The target is an HMA domain-containing protein from Methylobacterium, or possibly one domain of it.

Target sequence: MRSSGLRVATIPVEGMACLSCAASIKRAVKTIEGVSDAEVDLVRRSLRVSYPPGRTLLLDRVTTAIDGLGYKAGTPVIAP

The starting design is a 71-residue minibinder: SDEEDEEEELVERDFKKYSPEFREIVRRFKSGAGGDGSGEEIDDDMLSDIADLYEELKRKYERVQRRRALR

Here is the predicted structure of the unmutated complex.
């Protein structure tokens, strides 16, 4: 039996100050292999990423993708 | 609390900022320009993502308005 297999991390994103910016970040992150879901919180300027456990390098890929778009990814905060 | 009031103010600021921005994005999409003038095209999938973000913000804004009306 599989228990809940997803972890959630919240990544602060500097420069995410418009709707098209936020949508571009969400799209880029959702295309990364291993990302189950990505949701933007415009009010808090952050991204919530859902991913299987054991993929710690995935968050590095996510932050690198955000940086590559011209924004600044902060340190991911992993939900308990 | 003061933290909840601060979040409500941010929601109101964002909704007021993004409401006209969203309308302009839709207008440009319908006209076939497909972009915000930056050189990046907006396709159907991108517009859908933008609309989802705007709708979530709108729902937050409506919750704030409802809470204030119930006071």
């Amino acid at each position: 039996m599989r228990s809940s297999g997803l972890r959630v991390a919240t990544i602060p994103v500097e420069g995410m100050a418009c709707l098209s910016c936020a949508a571009s970040i969400k799209r880029a992150v959702k295309t990364i292999e291993g990302v189950s879901d990505a949701e933007v919180d415009l009010v808090r300027r952050s991204l919530r990423v859902s991913y299987p456990p054991g993929r710690t390098l995935l968050l590095d890929r996510v932050t690198t993708a955000i940086d590559g778009l011209g924004y600044k990814a902060g340190t991911p905060v992993i939900a308990p | 609390s003061d933290e909840e009031d601060e979040e409500e103010e941010l929601v109101e600021r964002d909704f007021k900022k993004y409401s006209p921005e969203f309308r302009e994005i839709v207008r440009r999409f319908k006209s076939g320009a497909g972009g915000d003038g930056s050189g990046e095209e907006i396709d159907d999938d991108m517009l859908s993502d933008i609309a989802d973000l705007y709708e979530e913000l709108k729902r937050k804004y409506e919750r704030v308005q409802r809470r204030r009306a119930l006071r």

The target's site combines a helix bearing Leu19, Ala22 and Ala23 with nearby Val40, Leu42 and Val43, bordered by charged side chains. The binder lays two helices against it. All structures and outcomes here are computed, not measured. Each round edits the parent, the best design so far, and its edits carry forward only if it ranks higher.

## Round 1

Glu7Asp, Tyr18Pro and Asp49Glu together give a large predicted loss. The parent's Tyr18 rests against target Ala17, Cys18, Leu19 and Leu42 and hydrogen-bonds to the Ala17 backbone. The variant cannot be placed reliably, but proline removes that ring and probably disturbs the first helix.

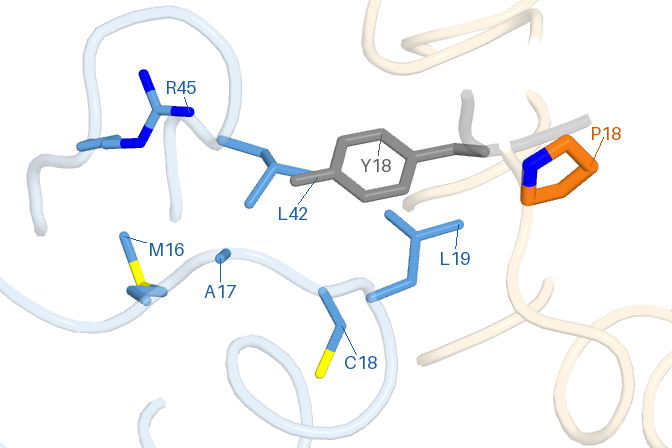
Tyr18Pro, with the old side chain gray, the new one orange, and target residues including Ala17, Leu19 and Leu42 blue. These views use one predicted model apiece and draw its polar contacts as dashes; the text counts only contacts that most of the models share.

## Round 2

Asp14Ile, Tyr18Trp and Asp49Lys rank far lower, leaving the binding mode uncertain. Isoleucine cannot keep Asp14's salt bridge to target Arg45, and Lys49 would bring positive charge near target Lys26 and Arg27. Either could matter, as could the bulkier ring.

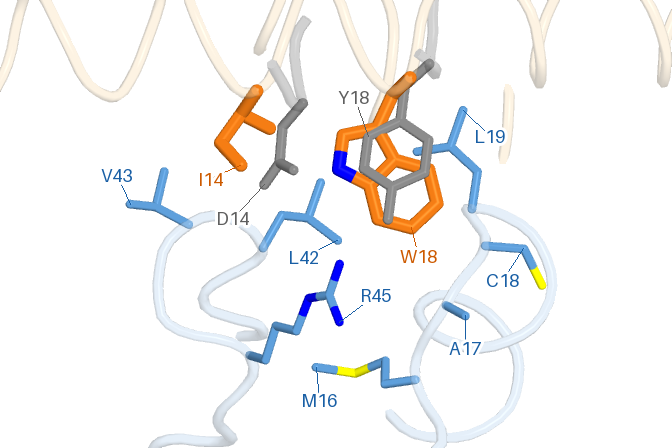
Tyr18Trp and Asp14Ile beside target Leu19, Leu42, Val43 and Arg45.

## Round 3

Glu7Asn, Asp14Trp and Tyr18Ile are predicted to be neutral, so the parent stays. Salt bridges to target Arg44 and Arg45 disappear, and Ile18 reaches only target Leu19. Trp14, however, spreads over target Ala17, Leu42, Val43 and Arg45, perhaps making up for the missing tyrosine.

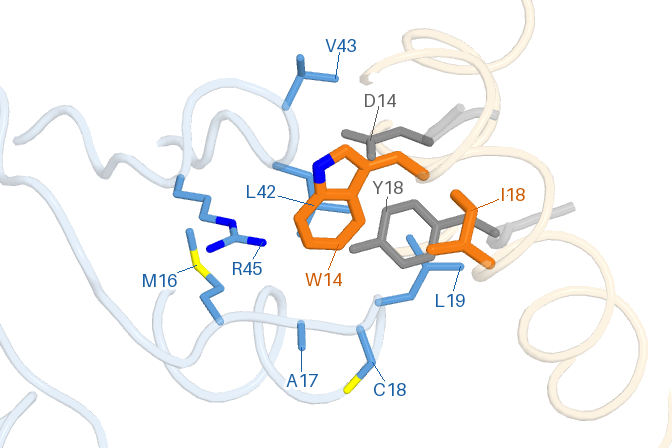
Asp14Trp and Tyr18Ile with target Ala17, Leu19, Leu42 and Arg45.

## Round 4

Val11Ile, Leu53Ile and Lys58Arg are predicted to be beneficial and carry forward. Ile53 retains leucine's contacts with target Ala22, Ala23 and Val40 and adds Leu42. Ile11 stays on target Val43, while position 58 has no lasting contact either way. Better hydrophobic fit is plausible, though no edit is isolated.

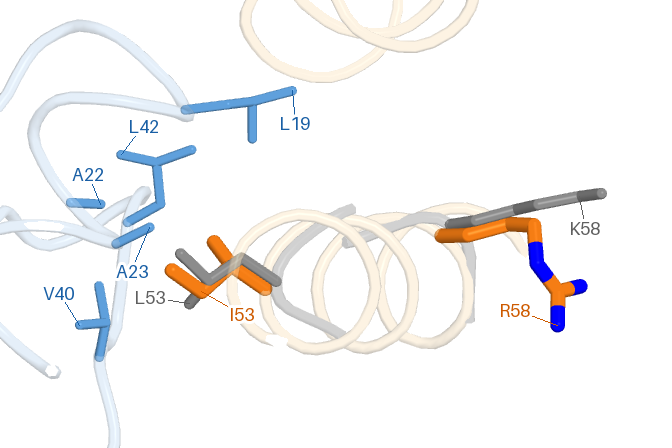
Leu53Ile and Lys58Arg, with target Ala22, Ala23, Val40 and Leu42.

## Round 5

Glu7Asp, Glu21Phe, Asp43Pro and Met46Phe are predicted to be strongly deleterious. In the parent, Glu21 hydrogen-bonds to the target's Leu19 backbone, Asp43 pairs with target Arg27, and Met46 lies against target Ala23 and Arg27. No dependable arrangement emerges, but the new side chains at 21 and 43 cannot supply those polar interactions.

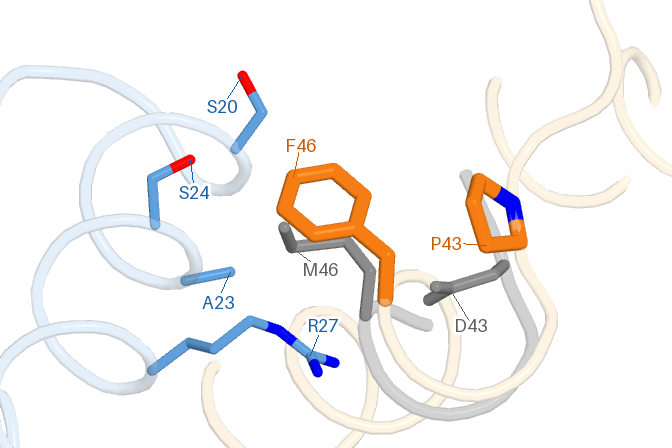
Met46Phe and Asp43Pro near target Ala23 and Arg27.

## Round 6

With Glu21Ile, Phe22Met, Ile25Tyr and Met46Tyr, the modelled interaction gets much weaker. Binder positions 21 and 25 both let go of target Leu19, although Met22 still touches it. Tyr46 gains a hydrogen bond to the target's Ser20 backbone but leaves Arg27. Uncovering Leu19 and losing its backbone hydrogen bond may be the larger cost.

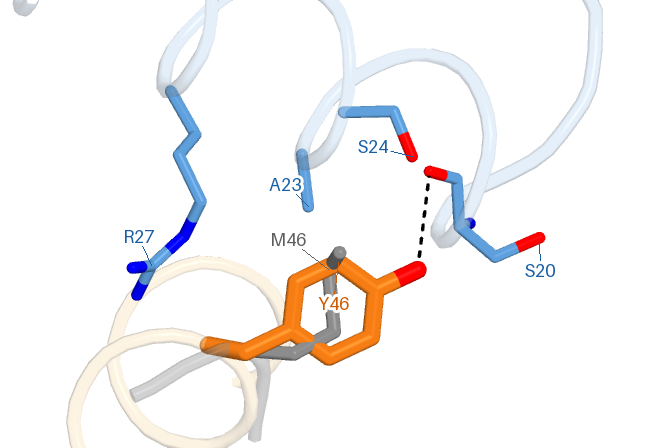
Met46Tyr with target Ser20, Ala23 and Arg27.

## Round 7

Asp14Tyr, Asp43Leu, Met46Gly and Asp49Tyr rank far below the parent, with no trustworthy placement. The acids that paired with target Arg45 and Arg27 are gone, as is the methionine covering target Ala23. Glycine may also loosen the binder's second helix.

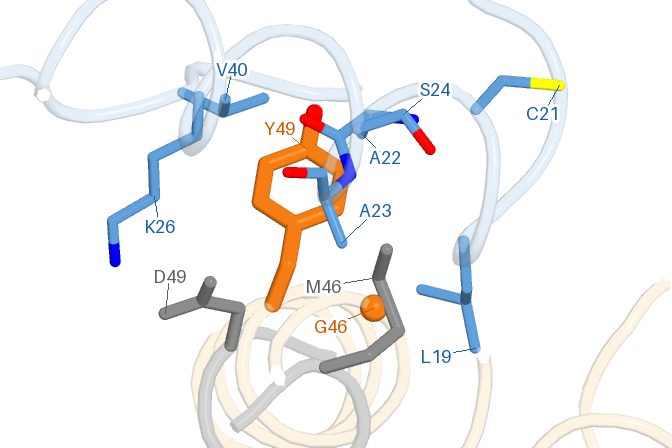
Asp49Tyr and Met46Gly overlaid on the parent's pose, near target Ala23 and Lys26.

## Round 8

Glu7Asp, Leu10Val, Tyr18Trp and Asp43Ser produce a predicted loss. Asp7 still pairs with target Arg44, and Val10 meets target Val43 more fully than leucine did. The likelier costs are Trp18, which gives up target Ala17, and Ser43, which drops the salt bridge to target Arg27.

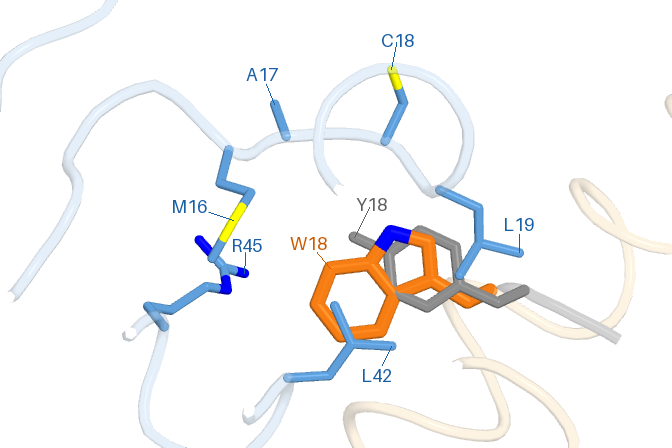
Tyr18Trp among target Ala17, Cys18, Leu19 and Leu42.

## Round 9

Ile11Val, Ile25Phe and Ile50Leu are predicted to destabilize the complex. Val11 keeps target Val43, and Leu50 keeps target Leu19, Ser20 and Ala23. The visible change is that Phe25 leaves target Leu19 and only grazes Ser20, although subtler shape effects from the other edits could contribute.

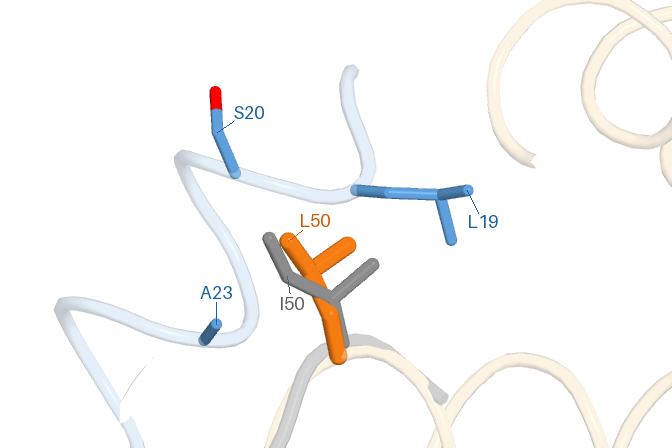
Ile50Leu against target Leu19, Ser20 and Ala23.

## Round 10

Leu10Tyr, Ile50Lys and Tyr54Phe bring a large predicted loss, and the binder's position becomes uncertain. The parent's Leu10 only skims target Val43, whereas Ile50 and Tyr54 both contact target Leu19. Putting lysine's charge into that hydrophobic cluster is the leading suspect.

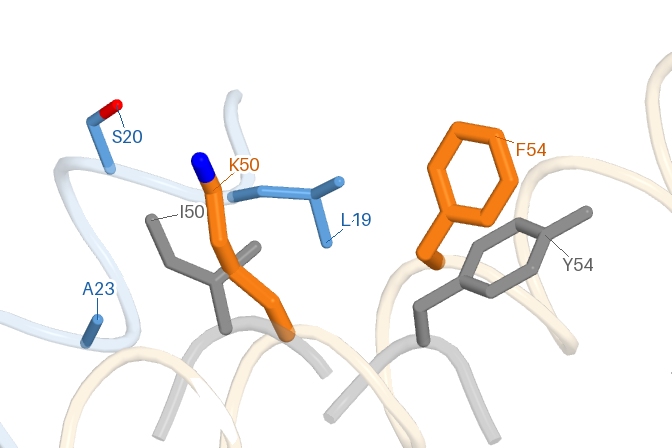
Ile50Lys and Tyr54Phe with target Leu19, Ser20 and Ala23.

## Round 11

Asp45Glu, Tyr54Phe, Glu56Arg and Arg71Gln rank higher, giving a new parent. Arg56 forms a salt bridge with target Glu39 where glutamate had no steady partner, a plausible source of the gain. Phe54 keeps contact with target Leu19, suggesting the hydroxyl is dispensable. Position 45 still only brushes target Arg27, and 71 remains off the interface.

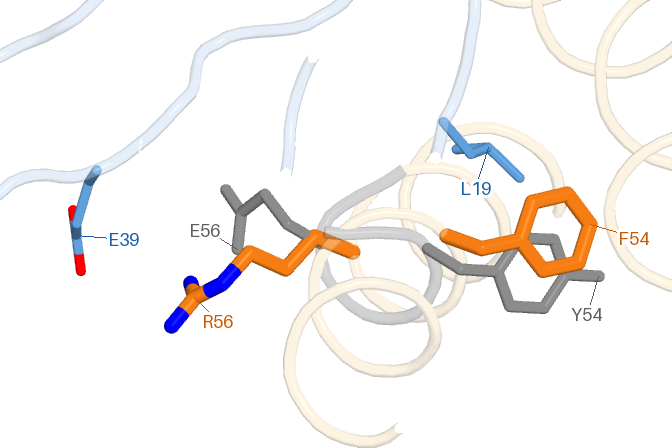
Tyr54Phe and Glu56Arg with target Leu19 and Glu39.

## Round 12

Phe22Ser, Asp43Gln, Ile50Arg and Ile53Ala are predicted to destabilize the complex severely. The parent's Phe22 and Ile50 flank target Leu19, Ile53 fills the surface from target Ala22 to Leu42, and Asp43 pairs with target Arg27. The variant's geometry is unreliable, but shrinking or charging these hydrophobic residues probably dismantles the interface core.

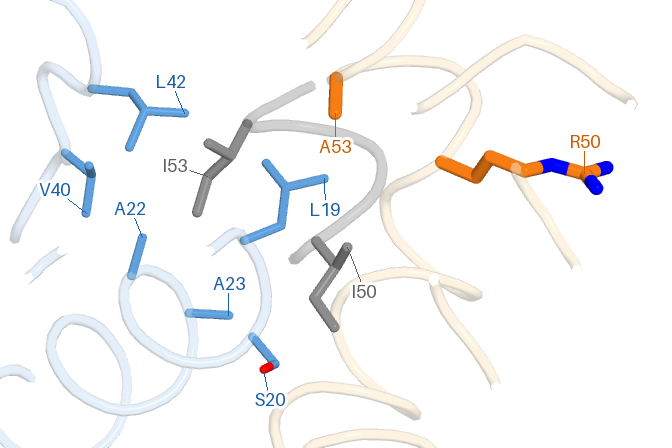
Ile53Ala and Ile50Arg laid onto the parent's pose, with target Leu19, Ala23, Val40 and Leu42.

## Round 13

After Ile11Val, Phe22Gln, Glu41Asp and Lys60Asn, the design ranks far lower and finds no convincing orientation. Glutamine puts a polar group where Phe22 covered target Leu19, which seems costly. Asn60 also forfeits the salt bridge to target Asp41, and Val11 offers target Val43 less bulk. The binder's own Glu41 has no regular partner in the parent.

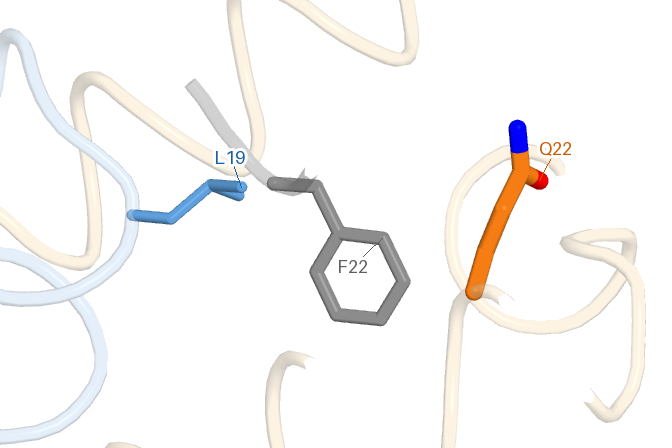
Phe22Gln superimposed on the parent's pose beside target Leu19.

## Round 14

Glu7Gln, Asp14Trp and Asp49Arg make the modelled interaction much weaker, with no reliable docking. In the parent, these acids pair with target Arg44, Arg45 and Lys26, respectively. Round 3 tolerates Trp14 with an amide at 7, so repulsion from Arg49, or crowding between Trp14 and the retained Tyr18, may explain the difference.

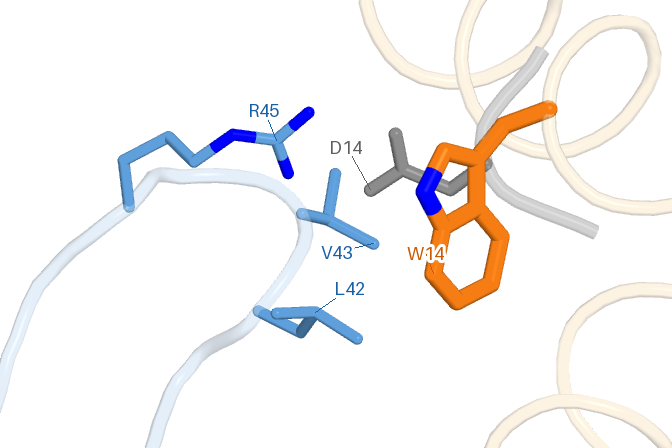
Asp14Trp overlaid on the parent's pose, with target Leu42, Val43 and Arg45.

## Round 15

Lys17Met, Phe22Leu, Asp52Glu and Leu57Met are predicted to be deleterious. The contacts do not explain this. Met17 removes a like charge near target Arg45, Glu52 gains a salt bridge to target Lys26, and Met57 settles more fully against target Leu42 and Val43. Leu22 still meets target Leu19, though perhaps less well than phenylalanine.

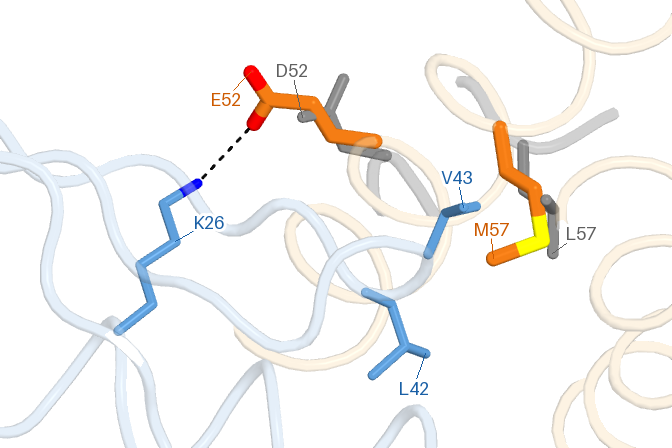
Leu57Met and Asp52Glu with target Lys26, Leu42 and Val43.

## Round 16

Ile11Arg, Phe22Leu and Asp49Gly lead to a large predicted loss and an unresolved binding mode. Arginine replaces a hydrophobic contact with target Val43, close to target Arg44 and Arg45, where repulsion is likely. Gly49 removes the salt bridge to target Lys26, and Leu22 offers target Leu19 a smaller surface.

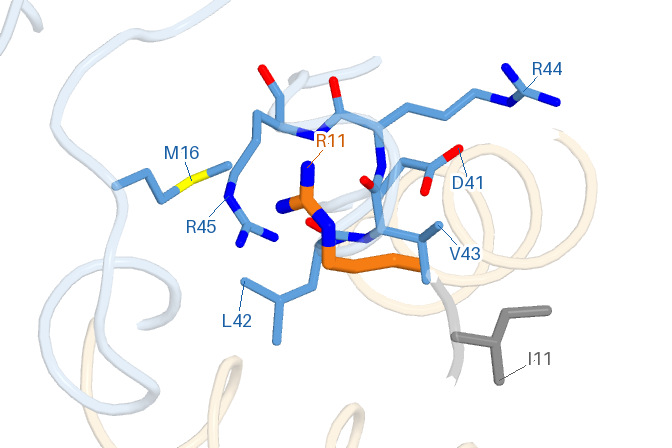
Ile11Arg laid onto the parent's pose, near target Val43, Arg44 and Arg45.

## Round 17

Asp14Ala, Ser38Ala and Lys60Glu are predicted to stabilize the complex and are kept. Ala14 trades the salt bridge with target Arg45 for contact with Val43. Position 60 switches partners from target Asp41 to Arg44, despite now sharing nearby Asp41's charge, while position 38 stays off the interface. Elsewhere, binder Asp49 takes over target Arg27 from binder Asp43, and Leu57 engages target Leu42. No single edit can take the credit.

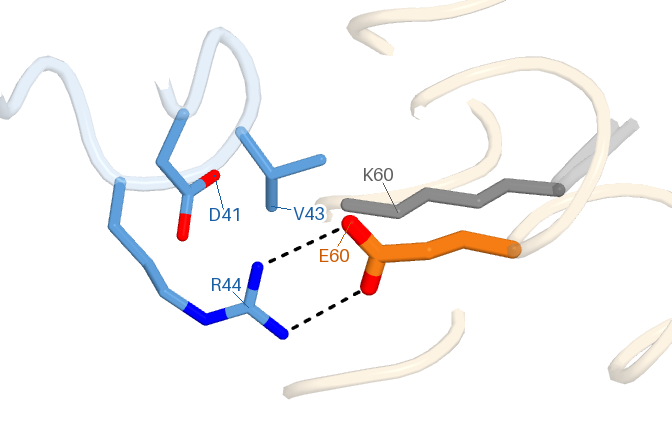
Lys60Glu with target Asp41, Val43 and Arg44.

## The resulting design

The round 17 design is the overall best and ranks far higher than the start, with a confidently predicted interface. It carries the edits of rounds 4, 11 and 17.

Final sequence: SDEEDEEEELIERAFKKYSPEFREIVRRFKSGAGGDGAGEEIDDEMLSDIADIFERLRREYERVQRRRALQ

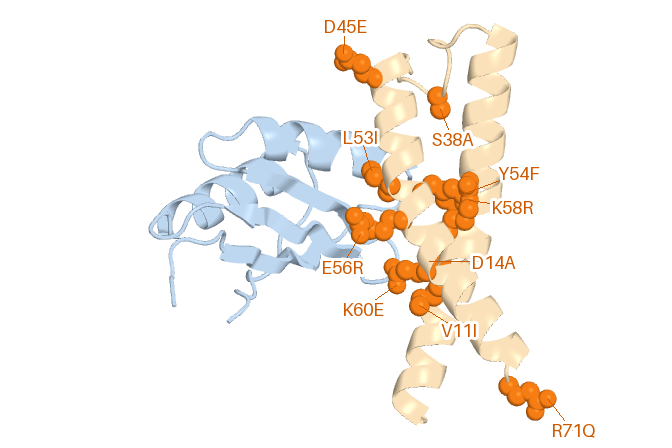
The final complex, with the target pale blue, the binder pale orange, and side chains that differ from the start as orange spheres.

The predictions favor a largely hydrophobic enclosure for target Leu19, built from aromatic Tyr18 and Phe22 and branched Ile25 and Ile50, with binder Glu21 hydrogen-bonding to its backbone. Alongside, they favor aliphatic side chains: Ile53 across target Ala22, Ala23, Val40 and Leu42, Leu57 on target Leu42, and Ile11 and Ala14 on target Val43.

At the rim, the favored design places acids at binder positions 7 and 60 for target Arg44, an acid at 49 for target Lys26 or Arg27, and arginine at 56 for target Glu39. Individual salt bridges appear exchangeable, and adding one does not guarantee a predicted gain.

Although every edit was tested in combination, the predictions argue against positive charge at binder positions 11, 49 and 50, smaller or polar residues at 22, aromatics at 25, tryptophan at 18, and proline or glycine within the contacting helices.